Nanobody variants against a DUF1064 domain-containing protein

A tryptophan on a beta strand is the landmark of this site on a DUF1064 domain-containing protein, which also takes in a helix, neighbouring strands and loops. All structures and binding effects described here come from computation, and none is an experimental measurement.

Target sequence: MNQTEARYAEHLAALERAGKIVGWDYEGLKLRLADKTFYTPDFLVIRASGVVELHEVKGHWEDDARVKIKVAAKQKPWFTFVAVKPGKRGEWEVERF

Starting nanobody sequence: QVQLVETGGGLVQPGGSLRLSCTASGFPFSKAVMRWVRQAPGKGLEWLSGISRKGDLTTYADSVKGRFTISRDNAKNTLYLQMNSLQPDDTAVYFCAAMHILIKLSPGVIEFYLYWGQGTQVTVSS

A model of the two together, with the target as the first chain:
């Protein structure tokens, strides 16, 4: 776990304490995208609505990381896939797929 | 039948230490995210600490960070809380809680179950 992921974990813990999410886990779900090709999003997050989100913490976008998220989102439309990175004022910038 | 049993509470002097245990049965402990929560007299529930299913991520409330350490032993179905530098305002009933998340990838059904222990009393008093 890198420092940015640790900081996001603290953010998720705060959301849970505030009752904005029901629960969360680190690397809570490993997805098979193709034969011998896997993707483990950084965080599993459960919304109050019951929606499961899979959050990827990014300091820098790489082309293959974006491809895996897009493939996963297409294959598993019942999950919401989200990439997050630190914003300028300590907020989190969010991209949904 | 799901059961979470906290032990290790008791009376301790300020500055002292206690180690709480929470032993689980009736569900797959290694597939549950675990939490410690406390309730001081006349107050609401206070979230203290959390640990991932594999034990490789821990989080703490600011009130206990640096003094409390959460850990788990999945082979023994047991969650721990090491409490150091205890002060009178740490006096509370301490509960463990488990969230068992069940994800069926086809057709993507998600269920989760929240279980609570009955609590163990911790009293910090000279």
């Amino acid at each position: 776990m890198n420092q940015t992921e640790a900081r996001y974990a603290e953010h998720l813990a705060a959301l849970e304490r505030a009752g904005k999410i029901v629960g969360w886990d680190y690397e809570g779900l490993k997805l098979r995208l193709a034969d011998k090709t896997f993707y483990t999003p950084d965080f599993l997050v459960i919304r109050a609505s019951g929606v499961v989100e899979l959050h990827e913490v990014k300091g820098h976008w790489e082309d293959d990381a974006r491809v895996k998220i897009k493939v996963a989102a297409k294959q598993k439309p019942w999950f919401t896939f989200v990439a997050v990175k630190p914003g300028k004022r300590g907020e989190w910038e969010v991209e949904r797929f | 039948q799901v059961q979470l049993v906290e032990t290790g509470g008791g009376l301790v002097q300020p500055g002292g230490s206690l180690r709480l245990s929470c032993t689980a049965s009736g569900f797959p402990f290694s597939k549950a995210v675990m939490r410690w929560v406390r309730q001081a007299p006349g107050k609401g529930l206070e979230w203290l600490s959390g640990i991932s299913r594999k034990g490789d991520l821990t989080t703490y409330a600011d009130s206990v960070k640096g003094r409390f350490t959460i850990s788990r032993d999945n082979a023994k179905n047991t969650l721990y809380l090491q409490m150091n530098s205890l002060q009178p305002d740490d006096t509370a009933v301490y509960f463990c809680a488990a969230m068992h998340i069940l994800i069926k990838l086809s057709p993507g059904v998600i269920e989760f179950y929240l279980y609570w222990g009955q609590g163990t009393q911790v009293t910090v008093s000279s």

Numbering is sequential along each chain, without an antibody scheme. At the start, the binder's CDR2 lies against that tryptophan, W24, and its neighbours D25 and Y26, while CDR3 covers target V22, L29, L44, I46, V52 and F79. Each round alters the working design, the best variant so far, and is judged against it.

Round 1. What happens when the binder's CDR3 receives L105I and F112Y?

Prediction: The pair is advantageous and enters the working design. Like the leucine, I105 touches target L29, but it trades F79 for L31 and K76 and adds a backbone hydrogen bond to W78. Y112 keeps the phenylalanine's contacts with target V22 and I46. The new contacts suggest that isoleucine fits better, though neither change is tested alone.

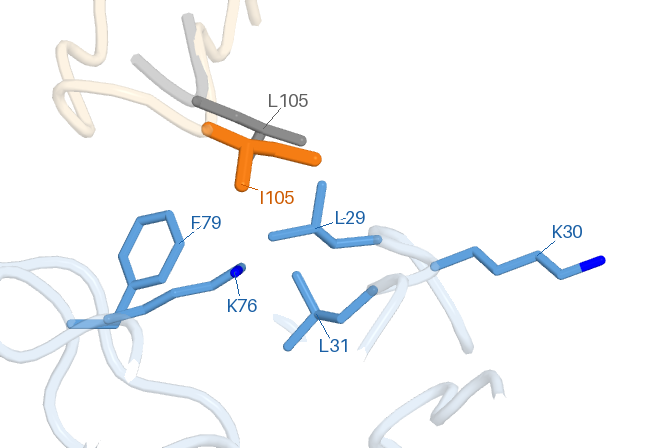
L105I is shown with the old side chain gray, the new one orange, and target L29, K30, L31, K76 and F79 blue. Throughout, dashed lines are the polar contacts of just the one model drawn; the description keeps to bonds found in a majority of the models.

Round 2. How does the design fare with S52L in CDR2 and Y112T in CDR3?

Prediction: The result is severely damaging, and no reliable complex emerges. S52 only grazes target D25, so leucine may lack room there, while threonine may be too short to replace the tyrosine against target V22 and I46. Either could be responsible, and both are dropped.

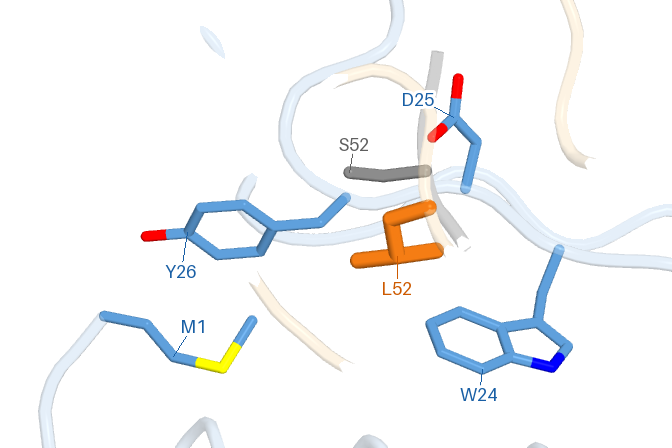
S52L appears beside target M1, W24, D25 and Y26.

Round 3. What does S52F do by itself?

Prediction: This change is severely damaging and is discarded. Again the binder cannot be placed with confidence. With only one change involved, the likely reading is that a rigid aromatic ring cannot fit where serine sits beside target D25.

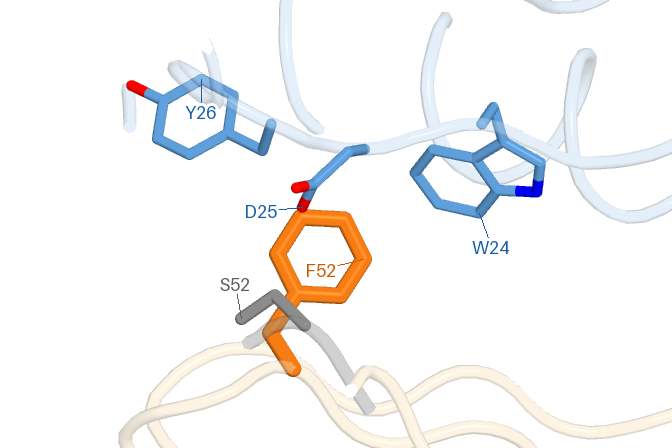
S52F is drawn with target W24, D25 and Y26.

Round 4. What follows from S52M together with S106A in CDR3?

Prediction: The combination is damaging and is not kept. Methionine rests against target W24 and D25, but binder R53 shifts its hydrogen bond from the backbone of target G28 to that of E27, and binder I101 loses target L44. A106 gives up a faint contact with target W78. Flexible methionine may squeeze in at its neighbours' expense, although the alanine could also contribute.

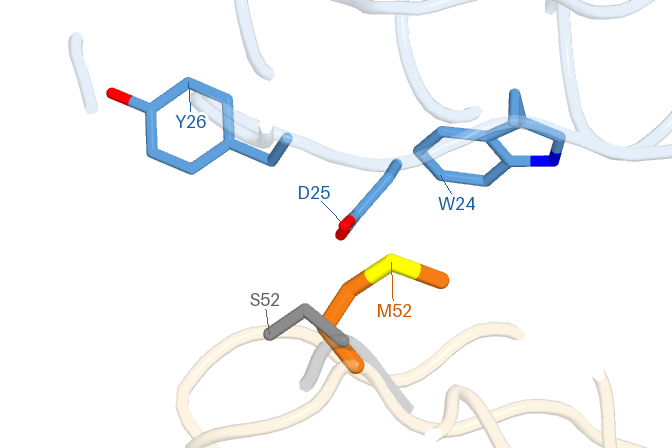
S52M is seen next to target W24, D25 and Y26.

Round 5. What is the effect of D56N in CDR2 with M99L in CDR3?

Prediction: Together they are advantageous, and both carry forward. Position 56 stays against target Y26, while L99 retains target G23 but loses V22. Binder I101 and I105 also lose target L44 and L31, respectively, so packing does not explain the gain. One possibility is that neutral asparagine relieves repulsion from target E27, which lies near D56 in the starting design.

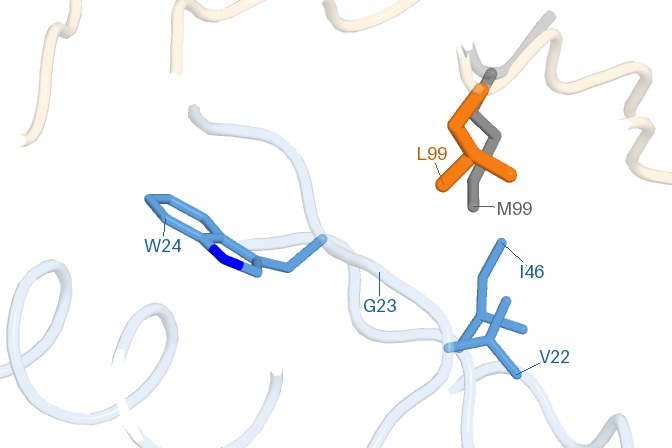
M99L is shown among target V22, G23, W24 and I46.

Round 6. How does P107S in CDR3 affect the design?

Prediction: It is strongly advantageous and joins the working design. Proline has no stable target contact, and serine merely brushes target W78. Elsewhere, binder L57, I103 and I105 gain target F43, V52 and L31, respectively, while binder L99 loses G23 and binder I110 loses F79. Proline restricts the backbone, so its removal plausibly lets the loop settle more favorably.

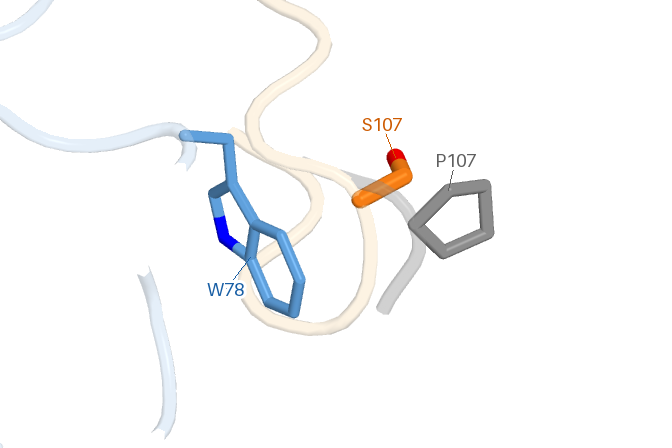
P107S is pictured near target W78.

Round 7. What comes of P28T in CDR1?

Prediction: The change is tolerated, with no clear gain, so the working design keeps P28. Neither residue makes a lasting contact with the target, which probably explains the indifference.

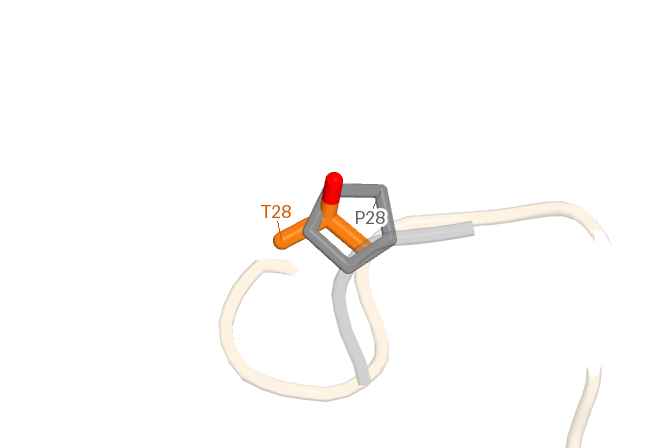
P28T is shown with no target residue close enough to draw.

Round 8. What happens with R53K in CDR2?

Prediction: Lysine is tolerated, ranking about level with arginine, which stays. It preserves the salt bridge, packing and backbone hydrogen bond with target D25, plus the hydrogen bond to the backbone of G28. Only the packing against G28 goes. Either long, positive side chain appears able to serve this acidic spot.

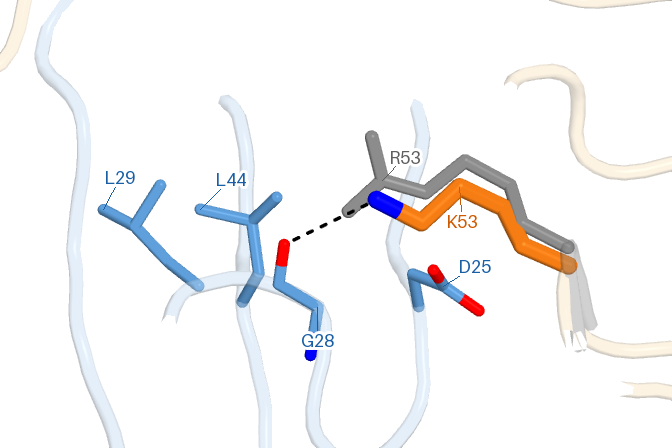
R53K appears with target D25, G28, L29 and L44.

Round 9. How do the adjacent CDR2 changes R53H and K54Y fare?

Prediction: They are damaging and are set aside. Histidine hydrogen bonds to target D25 but lacks the salt bridge and both contacts with G28. Y54 loses the lysine's marginal contact with target E27, while binder I101 regains target L44. Removing two positive charges near an acidic stretch is a plausible cause, though their shares cannot be separated.

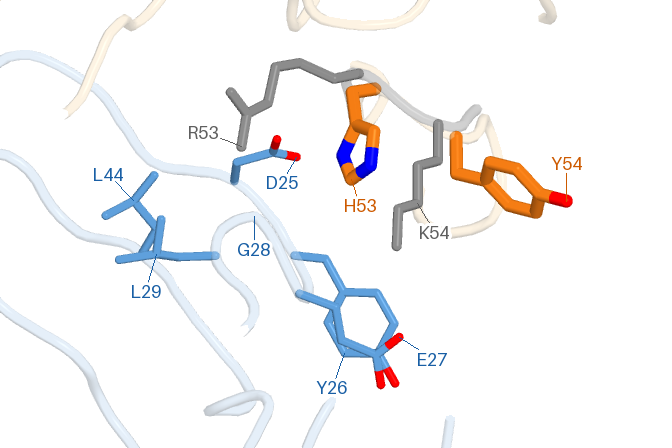
R53H and K54Y are drawn near target D25, Y26, E27 and G28.

Round 10. What results from T59S in CDR2 and I103F in CDR3?

Prediction: This pair is severely damaging, and the working design stands. Lacking threonine's methyl group, S59 holds target W24 but loses A9. F103 holds target L29 and L44 but loses V52 and F79. Binder I105 also leaves target L29 and L31, and binder L57 leaves F43, while gains at binder R35 and L99 fail to compensate. The ring may unseat CDR3, but the smaller residue at 59 could matter too.

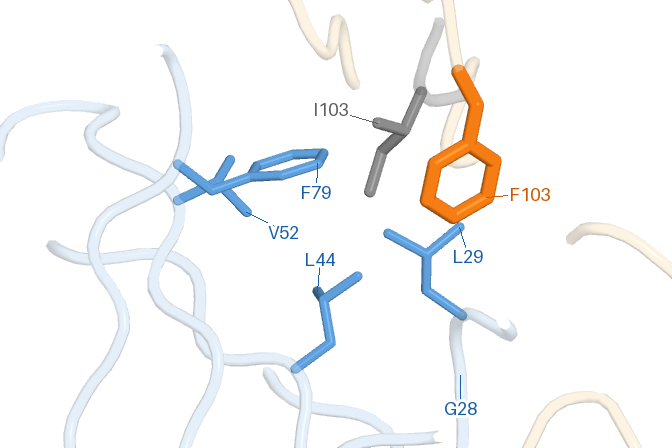
I103F is shown amid target G28, L29, L44, V52 and F79.

Round 11. What do H100Q and S107P do in CDR3?

Prediction: Their effect is severely damaging, so neither stays. Position 100 has no persistent target contact either way, and 107 still skims target W78, but binder I103 loses target V52. Such small differences hardly explain the drop. Read with round 6, it points to proline constraining the loop, without clearing H100Q.

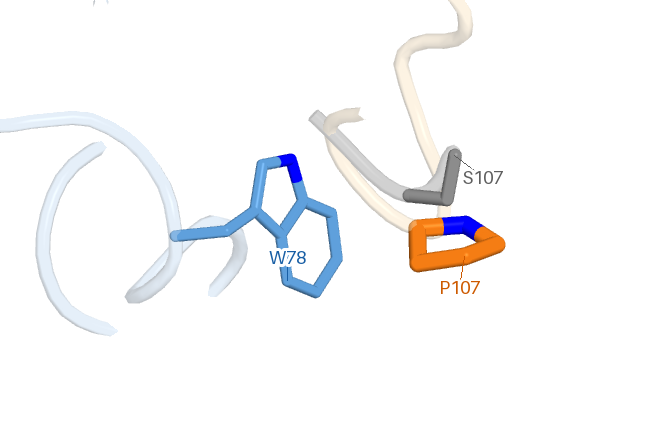
S107P is seen alongside target W78.

Round 12. How does the design respond to N56T and L57E in CDR2?

Prediction: The changes are severely damaging and are rejected. L57 spans target M1, A9, W24, Y26 and F43, whereas glutamate keeps only M1 and Y26. T56 retains just a trace of contact with target Y26, although binder I101 regains target L44. Placing a charge on this largely nonpolar surface is probably costly, and looser packing at 56 may add to the cost.

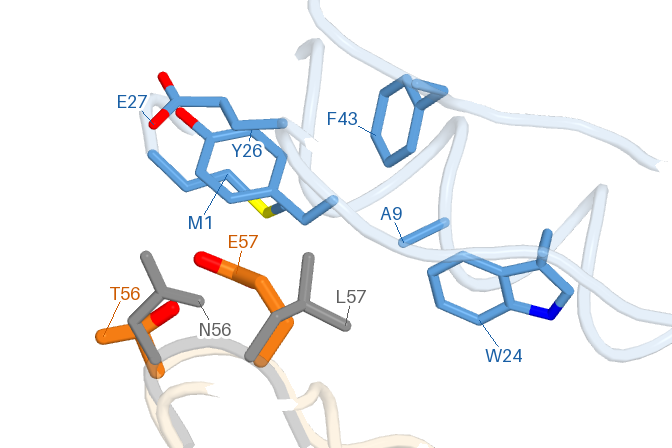
L57E and N56T appear with target M1, A9, W24, Y26, E27 and F43.

Round 13. What is the outcome of I103Y with I110T in CDR3?

Prediction: It is severely damaging, and both isoleucines remain. Y103 keeps target L29 and L44 and adds a hydrogen bond to the backbone of G28, yet loses V52 and F79, as phenylalanine does. T110 keeps target V52 but loses I46. One new polar bond seemingly cannot repay the hydrophobic packing lost across the two positions.

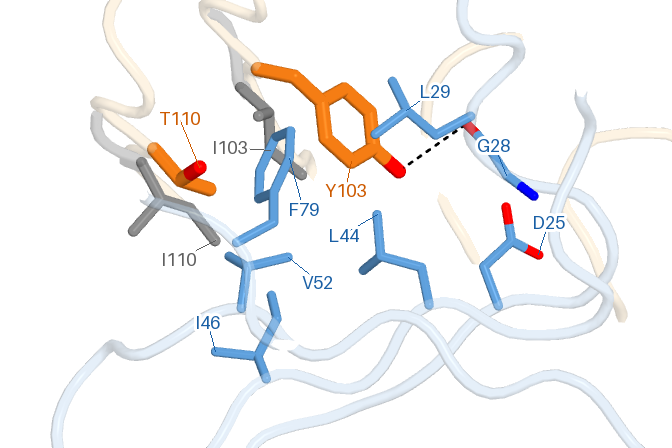
I103Y and I110T are pictured with target G28, L29, L44, I46, V52 and F79.

Round 14. Where do I105M and S107V in CDR3 leave the design?

Prediction: The pairing is damaging and is not adopted. M105 touches target L29 and F79, much as the starting leucine does, and forfeits L31, K76 and the backbone hydrogen bond to W78. V107, like serine, only brushes target W78. Binder I103 loses target L44 and V52, and binder L57 loses F43, while binder L99 regains G23. Either change might shift how the loop sits.

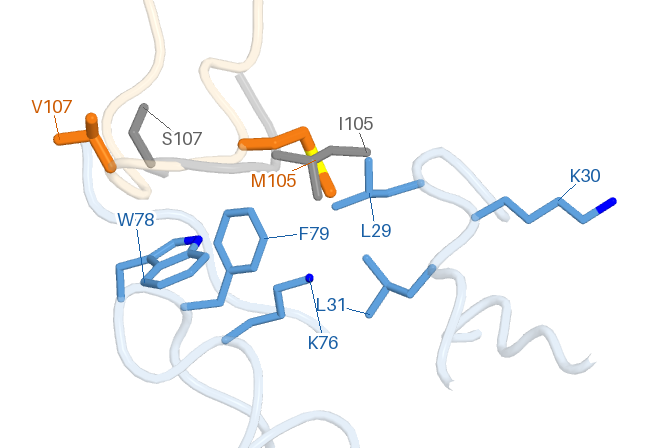
I105M and S107V are shown near target L29, L31, K76, W78 and F79.

Round 15. What difference does S106V make in CDR3?

Prediction: Valine is tolerated but offers no clear benefit, so S106 stays. Both residues make only glancing contact with target W78, suggesting that this side chain contributes little to the interface.

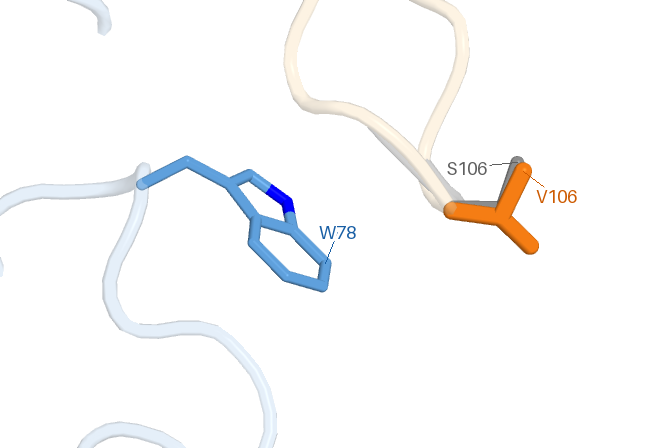
S106V is drawn beside target W78.

Round 16. What happens when CDR3 takes L99V and I105L?

Prediction: The two are severely damaging together and are dropped. The shorter V99 scarcely reaches target V22, which L99 contacts in the working design. L105 keeps target L29 alone, losing L31, K76 and the bond to W78. Binder L57 and I103 also lose target F43 and V52, respectively. This agrees with a preference for beta-branched isoleucine at 105, though every test of that position includes a second change.

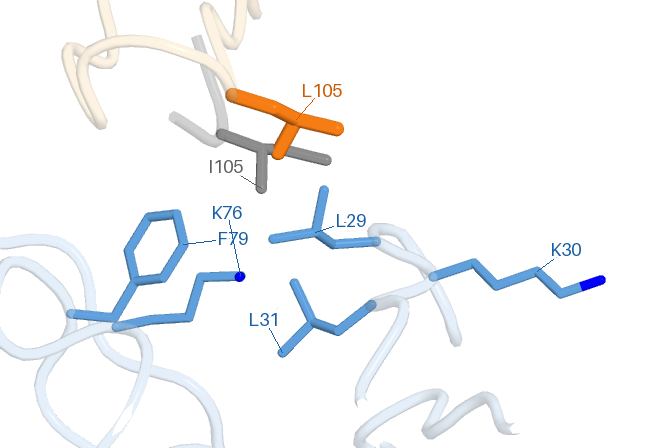
I105L appears among target L29, K30, L31, K76 and F79.

The best design of the series carries D56N, M99L, L105I, P107S and F112Y. It is predicted to be far better than the start, and its interface is modelled with confidence.

Final sequence: QVQLVETGGGLVQPGGSLRLSCTASGFPFSKAVMRWVRQAPGKGLEWLSGISRKGNLTTYADSVKGRFTISRDNAKNTLYLQMNSLQPDDTAVYFCAALHILIKISSGVIEYYLYWGQGTQVTVSS

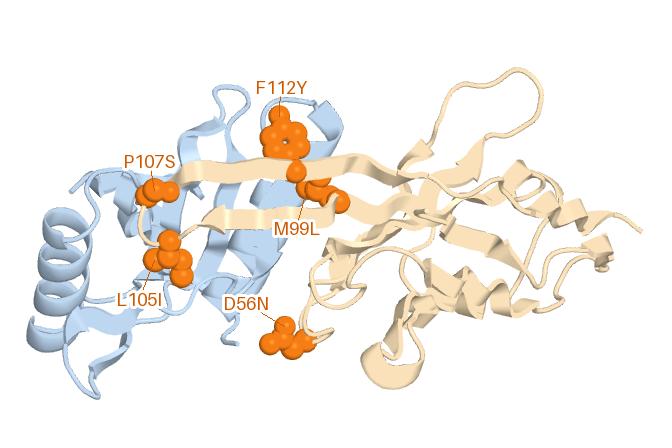
The whole final complex is shown with the target pale blue, the binder pale orange and side chains that differ from the start as orange spheres.

The predictions favor a binder that covers two hydrophobic areas and pairs with the acidic residue between them. In CDR2, this means nonpolar L57 and the methyl-bearing T59 around target A9 and W24, neutral N56 against target Y26, and arginine or lysine at 53 for target D25. In CDR3, it means isoleucines at 101, 103, 105 and 110 across target L29, L31, L44, I46, V52 and F79, with L99 and aromatic Y112 by target V22. Binder V33, R35 and W47 also meet the target, R35 through a salt bridge to E16, but are never varied.

The predictions also favor serine at two positions that hardly touch the target: 52, where space seems tight, and 107, where backbone freedom seems to matter. They argue most directly against bulk at 52 and proline at 107. On the less certain evidence of paired changes, they also disfavor a negative charge at 57, aromatic rings at 103, leucine or methionine at 105, and loss of positive charge beside target D25.